Student: The target is a bacterial guanylate kinase: MPDRPDKGTGPERRVTSSGPLGMVVVISGPSGVGKSTICRRLLGRIPDAFLSVSCTTRTPGPGEVDGKDYWFIDRQQFEDGIRSGRFLEYAEVFGNLYGTPREPIQKAIQQGKVVVLEIDVQGGSQVKKVFPEAVLIFIMPPKEQALEDRLFGRAREDKATMERRLQQARKEIDAARRLYDHFVVNDELDKAVDEIVTIIEDRRRAVRSGLVEKSDDRGTQE

The starting design is a 91-residue minibinder: MEFLNKIFRKLGLDSIDDITDEKAEDVVDGVMENPDYSGLPREDVAEAFTKTLKATKAIGEDLDEDDKFQHNREFIMDVAAAFEERKEERQ

Here is the predicted structure of the unmutated complex.
């Protein structure tokens, strides 16, 4: 299990890796598209994959396990983390803070792992600013109707709420079209997972080839 | 939306599922303390909140458990929008 992110005061000095660095993969998509199922399948298909565990100030719900579902920390600890830059992205929902801890991700990258982040498009934008090489993948439903059917099967009585939710989903898709690197339709789960694995493996190969093959007057990153 | 998060935190509400009928009345009371909404009839605020809560709970019954974060965030946005619509109707 990764180290508890609230133990230290800031990022520890890391051992410089002699091998190729890992990578960050962000998985986003509208509610009901199957993001979590895809992420779980990716962890089973990519032996060195690492799923980031978020921090939250919320108390654990029934059956939730500290360090597995979330790192449950108090608000003071979280706010100290914000001030000291320990989160890649964070948000407040129902008065509780949720955030992606930076250190475990940096450590996993240095160990050559594929770090998988399941977050929304706004969180993906924040991650891209910190890790410009991050691969942003947006999961699409096969048809807009499938999304509508999933979201509104039982919300027939309040058209205003239904329309707001559809508009939110459309805005997220539009934002992803401007920001995200890849779009994968989840029509058949195994095919969607295969496509994402291919994207990840192609990116790893391209990074390793570019680092080895480049000749420059300064360094090896080219 | 910060004011709603503050109300929810004060009342110990962590998700849509924590909002009982009694807690819903407490949320409405908190909204009425906000100068932006204190000029609305309490029943208008209560109706806006209750209708949004009912519709949102119905949507939540069909969503994957892993979508709960996004669902809760969208509820807060829906509620805020419903209150603003009531303000505009009185203009």

Where does it sit?

Tutor: Every structure and binding effect here is computed, and none is measured. The binder's helices 1 and 4 and the loop after helix 1 surround a hydrophobic target patch of V93, F94 and Y98. Helix 4 also reaches the target's G29 to K35 stretch and, with helix 3, meets target arginines R154, R164 and R165.

Student: Round 1 is K54L+F69S. Binder K54, in helix 3, forms a salt bridge with target E157, and F69, in helix 4, rests on target V93 and Y98. Is the pair tolerated without loss of affinity?

Tutor: No, predicted affinity drops. The bridge disappears and S69 only grazes V93, although binder D64 gains a hydrogen bond to target T37. Either loss could be responsible.

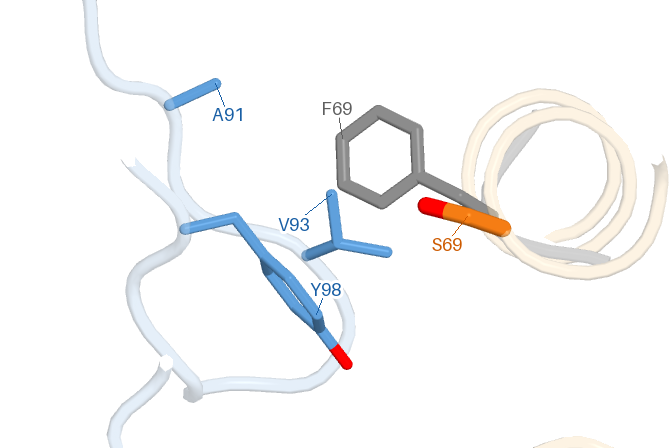
F69S beside target A91, V93 and Y98, with the old side chain gray, the new one orange and target residues blue. These views use one predicted model apiece and draw its polar contacts as dashes; the text follows the consensus of the predictions, so the two can differ.

Student: Round 2 is F69L+Q70M, changing that phenylalanine and its neighbour, which touches target S31. Is this deleterious to binding?

Tutor: No, it is predicted to be neutral, so the start remains the running best. L69 keeps both partners, and M70 touches target P30 and S31 without evident net benefit.

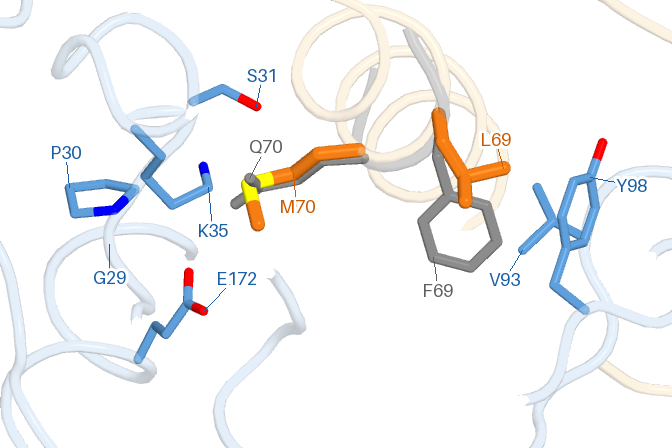
F69L+Q70M near target P30, S31, V93 and Y98.

Student: Round 3 is F69L alone, at target V93 and Y98. Should it be avoided?

Tutor: No, it boosts predicted binding and becomes the running best. Leucine touches the same residues, so perhaps its smaller hydrophobic side chain simply fits better. By comparison, Q70M appears to cancel this gain.

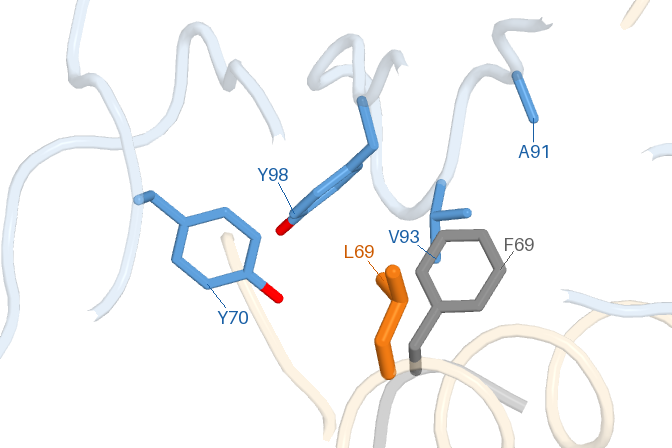
F69L among target Y70, A91, V93 and Y98.

Student: Round 4 is L13Y+I19A, in the binder's loop. L13 skims target F94, while I19 sits against it. Is that favourable or unfavourable?

Tutor: Unfavourable, in the model. Y13 now meets F94, but A19 loses contact. The added ring probably cannot replace the isoleucine's packing.

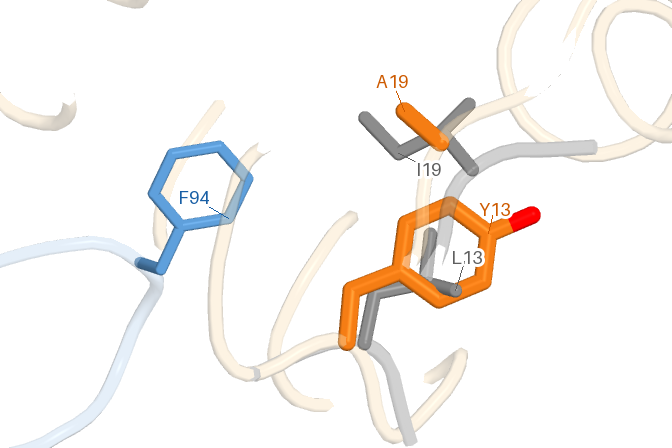
L13Y+I19A around target F94.

Student: Round 5 is Q70V+N72M, in helix 4. In the running best, Q70 touches target S31 and hydrogen-bonds to target K35 and the G29 backbone. N72 lies against target F94. Is the effect on affinity positive, negative or null?

Tutor: Negative, as computed. M72 touches target V93 and F94, but V70 only brushes S31. Valine's side chain cannot make glutamine's hydrogen bonds, a plausible cost, though neither swap is isolated.

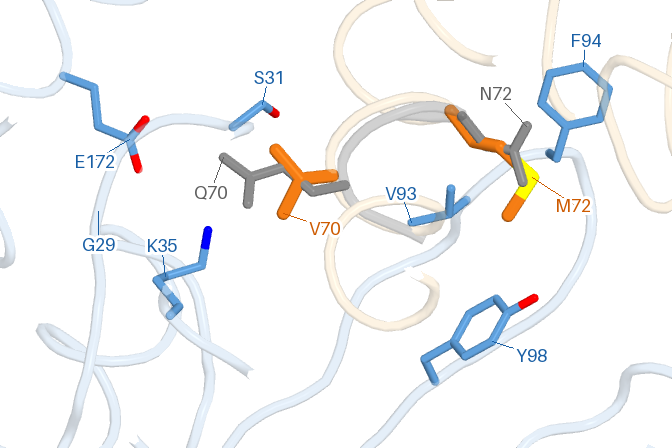
Q70V+N72M near target G29, S31, K35, V93 and F94.

Student: Round 6 is D66G+D78N, also in helix 4. D66 currently has no stable partner. D78 touches target R164, pairs with R165 and hydrogen-bonds to Q168. How's binding affected?

Tutor: Positively, by prediction, making this the running best. N78 hydrogen-bonds to target R164 and the T161 backbone, while G66 lightly contacts target S36 and E118. The amide's bonds may outweigh the lost salt bridge, but the glycine could also contribute.

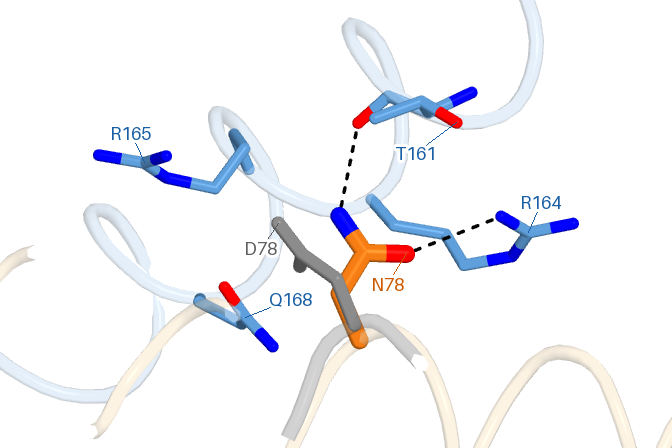
D78N beside target T161, R164, R165 and Q168.

Student: Round 7 is N72L, where the asparagine lies against target F94. Is it tolerated without loss of affinity?

Tutor: No, modelled affinity falls. L72 still meets F94, while binder D14 stops resting on target R58. The contacts give no clear cause, but a hydrophobic neighbour evidently doesn't guarantee that leucine helps.

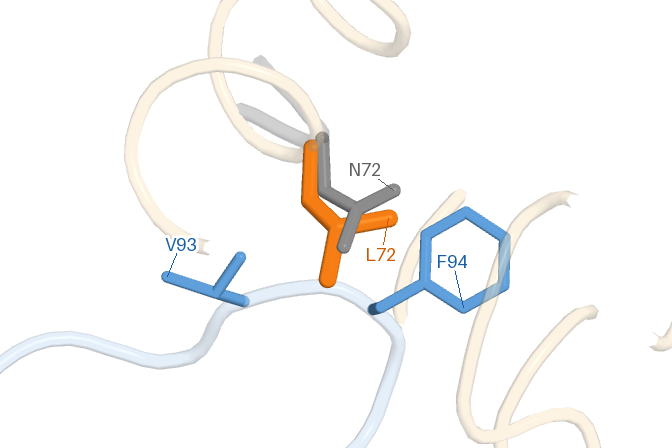
N72L beside target V93 and F94.

Student: Round 8 is L13F, at the loop leucine skimming target F94. Is it deleterious?

Tutor: No, it is computed to be neutral, and isn't kept. F13 makes fuller contact with F94, so extra contact alone seems insufficient.

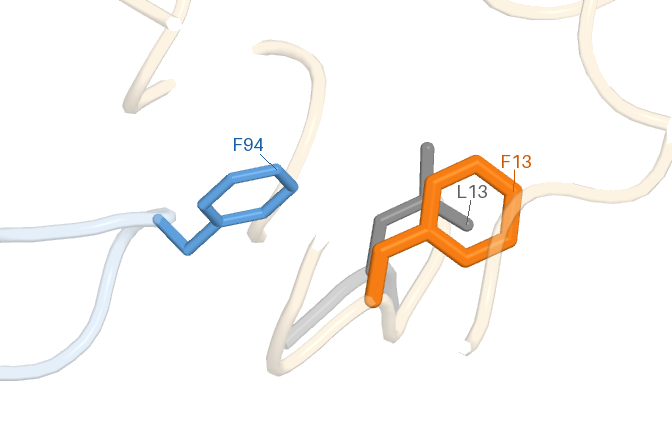
L13F beside target F94.

Student: Round 9 is E61D+E74G. E61, in helix 3, has no lasting target contact. E74, in helix 4, bridges to target R165 and hydrogen-bonds to S31 and, through backbone, Q168, though it lies near the like-charged E172. Should this pair be avoided?

Tutor: Yes, predicted binding drops sharply. D61 has no partner, G74 scarcely reaches Q168, and binder N78 loses its hydrogen bonds. Losing the E74 carboxylate is the likelier cause, and glycine may also loosen the helix.

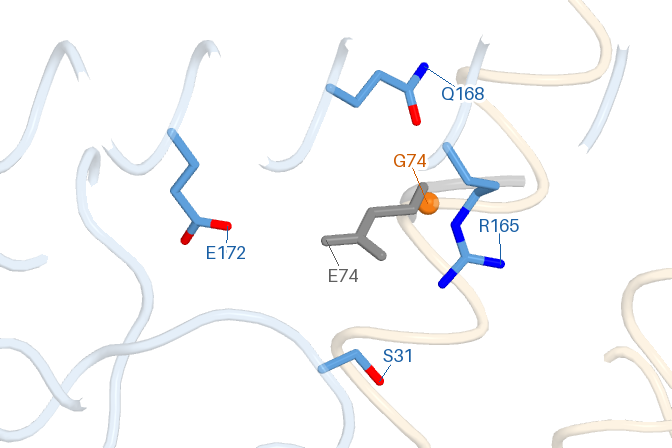
E74G among target S31, R165, Q168 and E172.

Student: Round 10 is N5Y+A58G+D64N+L69V. N5, in helix 1, hydrogen-bonds to the target backbone at F94 and G95. A58 in helix 3 and D64 in a loop graze target R154 and T37 respectively, and L69 rests on target V93 and Y98. Favourable or unfavourable?

Tutor: Strongly unfavourable, by prediction. The binder cannot be placed reliably, so its new contacts are unknown. Tyrosine may disrupt the backbone bonds, but any of these swaps could contribute.

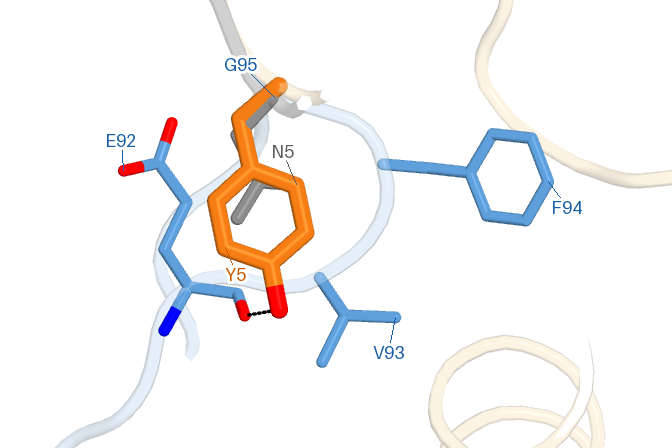
N5Y near target E92, V93, F94 and G95.

Student: Round 11 is R9Y+L69W+Q70F+N72V. R9, in helix 1, touches target G95 and the like-charged R75. L69 and N72 cover the hydrophobic patch, and Q70 bonds to target G29, K35 and E172. Is the effect positive, negative or null?

Tutor: Negative, with a large predicted loss and no trustworthy binding arrangement. Two bulky rings might crowd helix 4 off the target, but there are no contacts to confirm that.

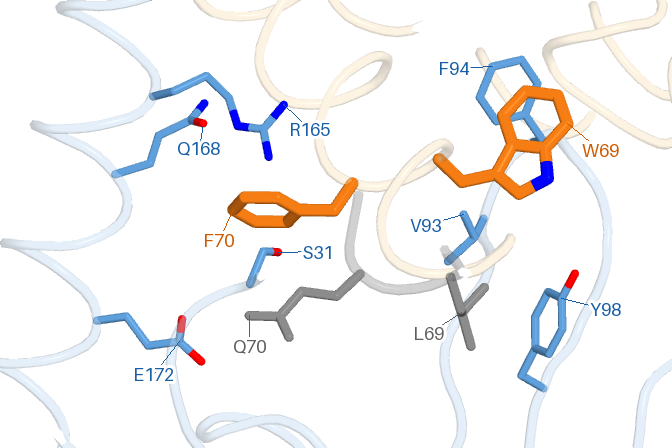
L69W+Q70F laid onto the earlier design's pose, near target S31, V93, Y98 and E172.

Student: Round 12 is R9Y+D14N+R73A+A81Q. R9 sits by target R75, and loop residue D14 touches target R58 and bonds to N96. In helix 4, R73 touches target V93 and bridges to D120, while A81 brushes target R164. How's binding affected?

Tutor: Positively, in the predictions, and all four swaps enter the running best. Y9 keeps contact with target G95, N14 retains the aspartate's partners, and A73 keeps V93 but gives up the bridge. Q81 lies along R164 and hydrogen-bonds to target Q167. Less repulsion at R75 and that new bond may both help, though no swap can take sole credit.

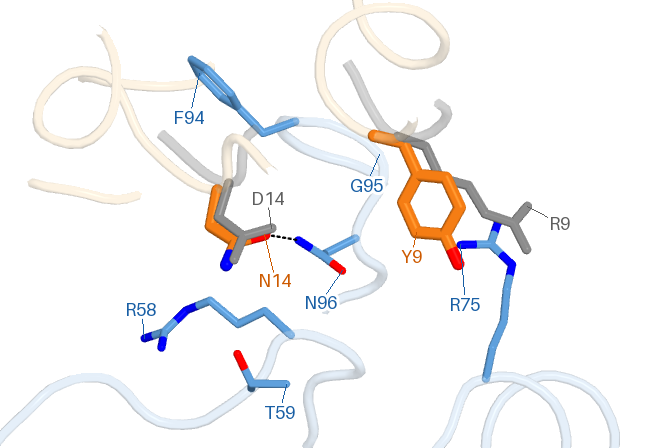
R9Y+D14N near target R58, R75, G95 and N96.

Student: Round 13 is M77D, at a helix 4 residue that hardly reaches target Q168. Is it tolerated?

Tutor: Yes, with predicted affinity about unchanged, and it isn't carried forward. D77 is equally peripheral, which probably explains why.

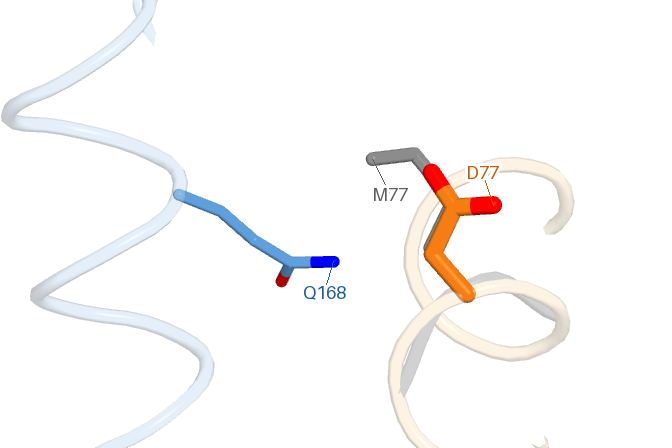
M77D beside target Q168.

Student: Round 14 is N14V+G66D+Q70D+A73Y. N14 engages target R58 and N96, G66 skims target S36 and E118, Q70 bonds to target G29, K35 and E172, and A73 touches target V93. Is this deleterious?

Tutor: Yes, severely so in the model. D66 and D70 form salt bridges with target R40 and K35 respectively, and Y73 keeps V93. However, the hydrogen bonds of N14 and Q70 vanish, and binder D67 loses its own bridge to K35. The new charge pairs seemingly fail to repay those losses.

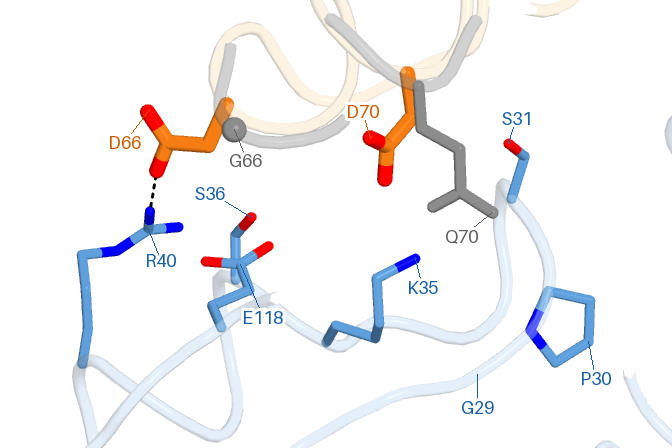
G66D+Q70D near target G29, K35, S36 and R40.

Student: Round 15 is F8D+A73M. F8, in helix 1, leans on target F94, and A73 on target V93. Should it be avoided?

Tutor: Yes, computed binding falls steeply. Both new residues keep those partners, but D8 puts a charge against a hydrophobic ring. That is the likelier problem, although A73M isn't tested alone.

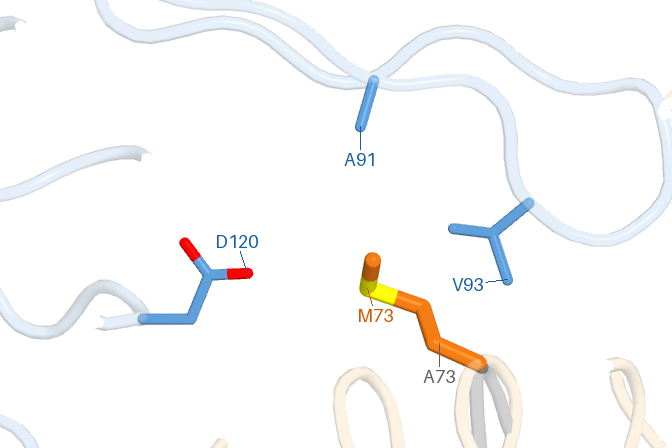
A73M beside target A91, V93 and D120.

Student: Round 16 is E85D, shortening a helix 4 residue that pairs with target R164. Favourable or unfavourable?

Tutor: Neither; the prediction looks neutral, and the running best stands. D85 keeps the salt bridge, suggesting that charge matters more than length here.

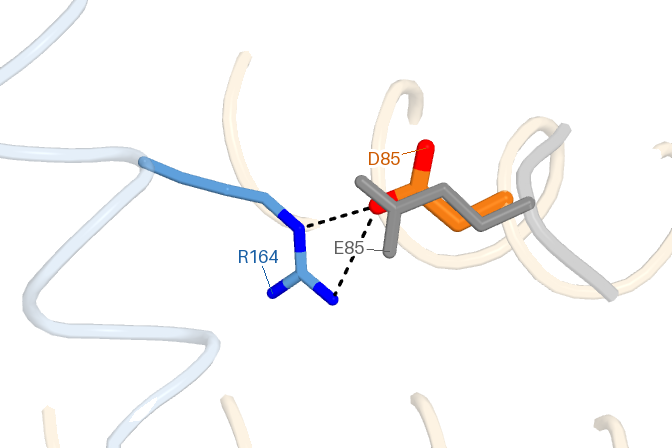
E85D beside target R164.

Student: Which design is best overall?

Tutor: The round 12 design, carrying R9Y+D14N+D66G+F69L+R73A+D78N+A81Q. It is predicted to bind far better than the start, with a confidently modelled interface.

Its sequence is: MEFLNKIFYKLGLNSIDDITDEKAEDVVDGVMENPDYSGLPREDVAEAFTKTLKATKAIGEDLDEGDKLQHNAEFIMNVAQAFEERKEERQ

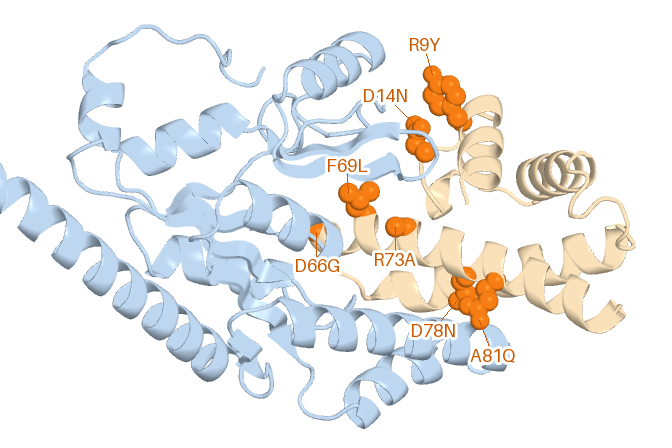
The whole final complex, with the target pale blue, the binder pale orange and side chains that differ from the start as orange spheres.

Student: So what does this target want from a binder?

Tutor: The predictions favour hydrophobic cover for target V93, F94 and Y98, supplied by binder F8, I16, I19, L69, F75 and I76. Single swaps support leucine over phenylalanine at 69 and asparagine over leucine at 72.

Elsewhere they favour well-placed polar groups, though that evidence comes mostly from combined swaps. Binder N5 and N14 hydrogen-bond beside the patch, and Q70 reaches target G29, K35 and E172. Binder acids at 67, 74 and 85 pair with target K35, R165 and R164 respectively, while amides at 78 and 81 engage target T161, R164 and Q167.

They disfavour designs that put a charge at binder position 8, shrink 19, replace Q70, strip E74 of its side chain, or make 69 very small or very bulky.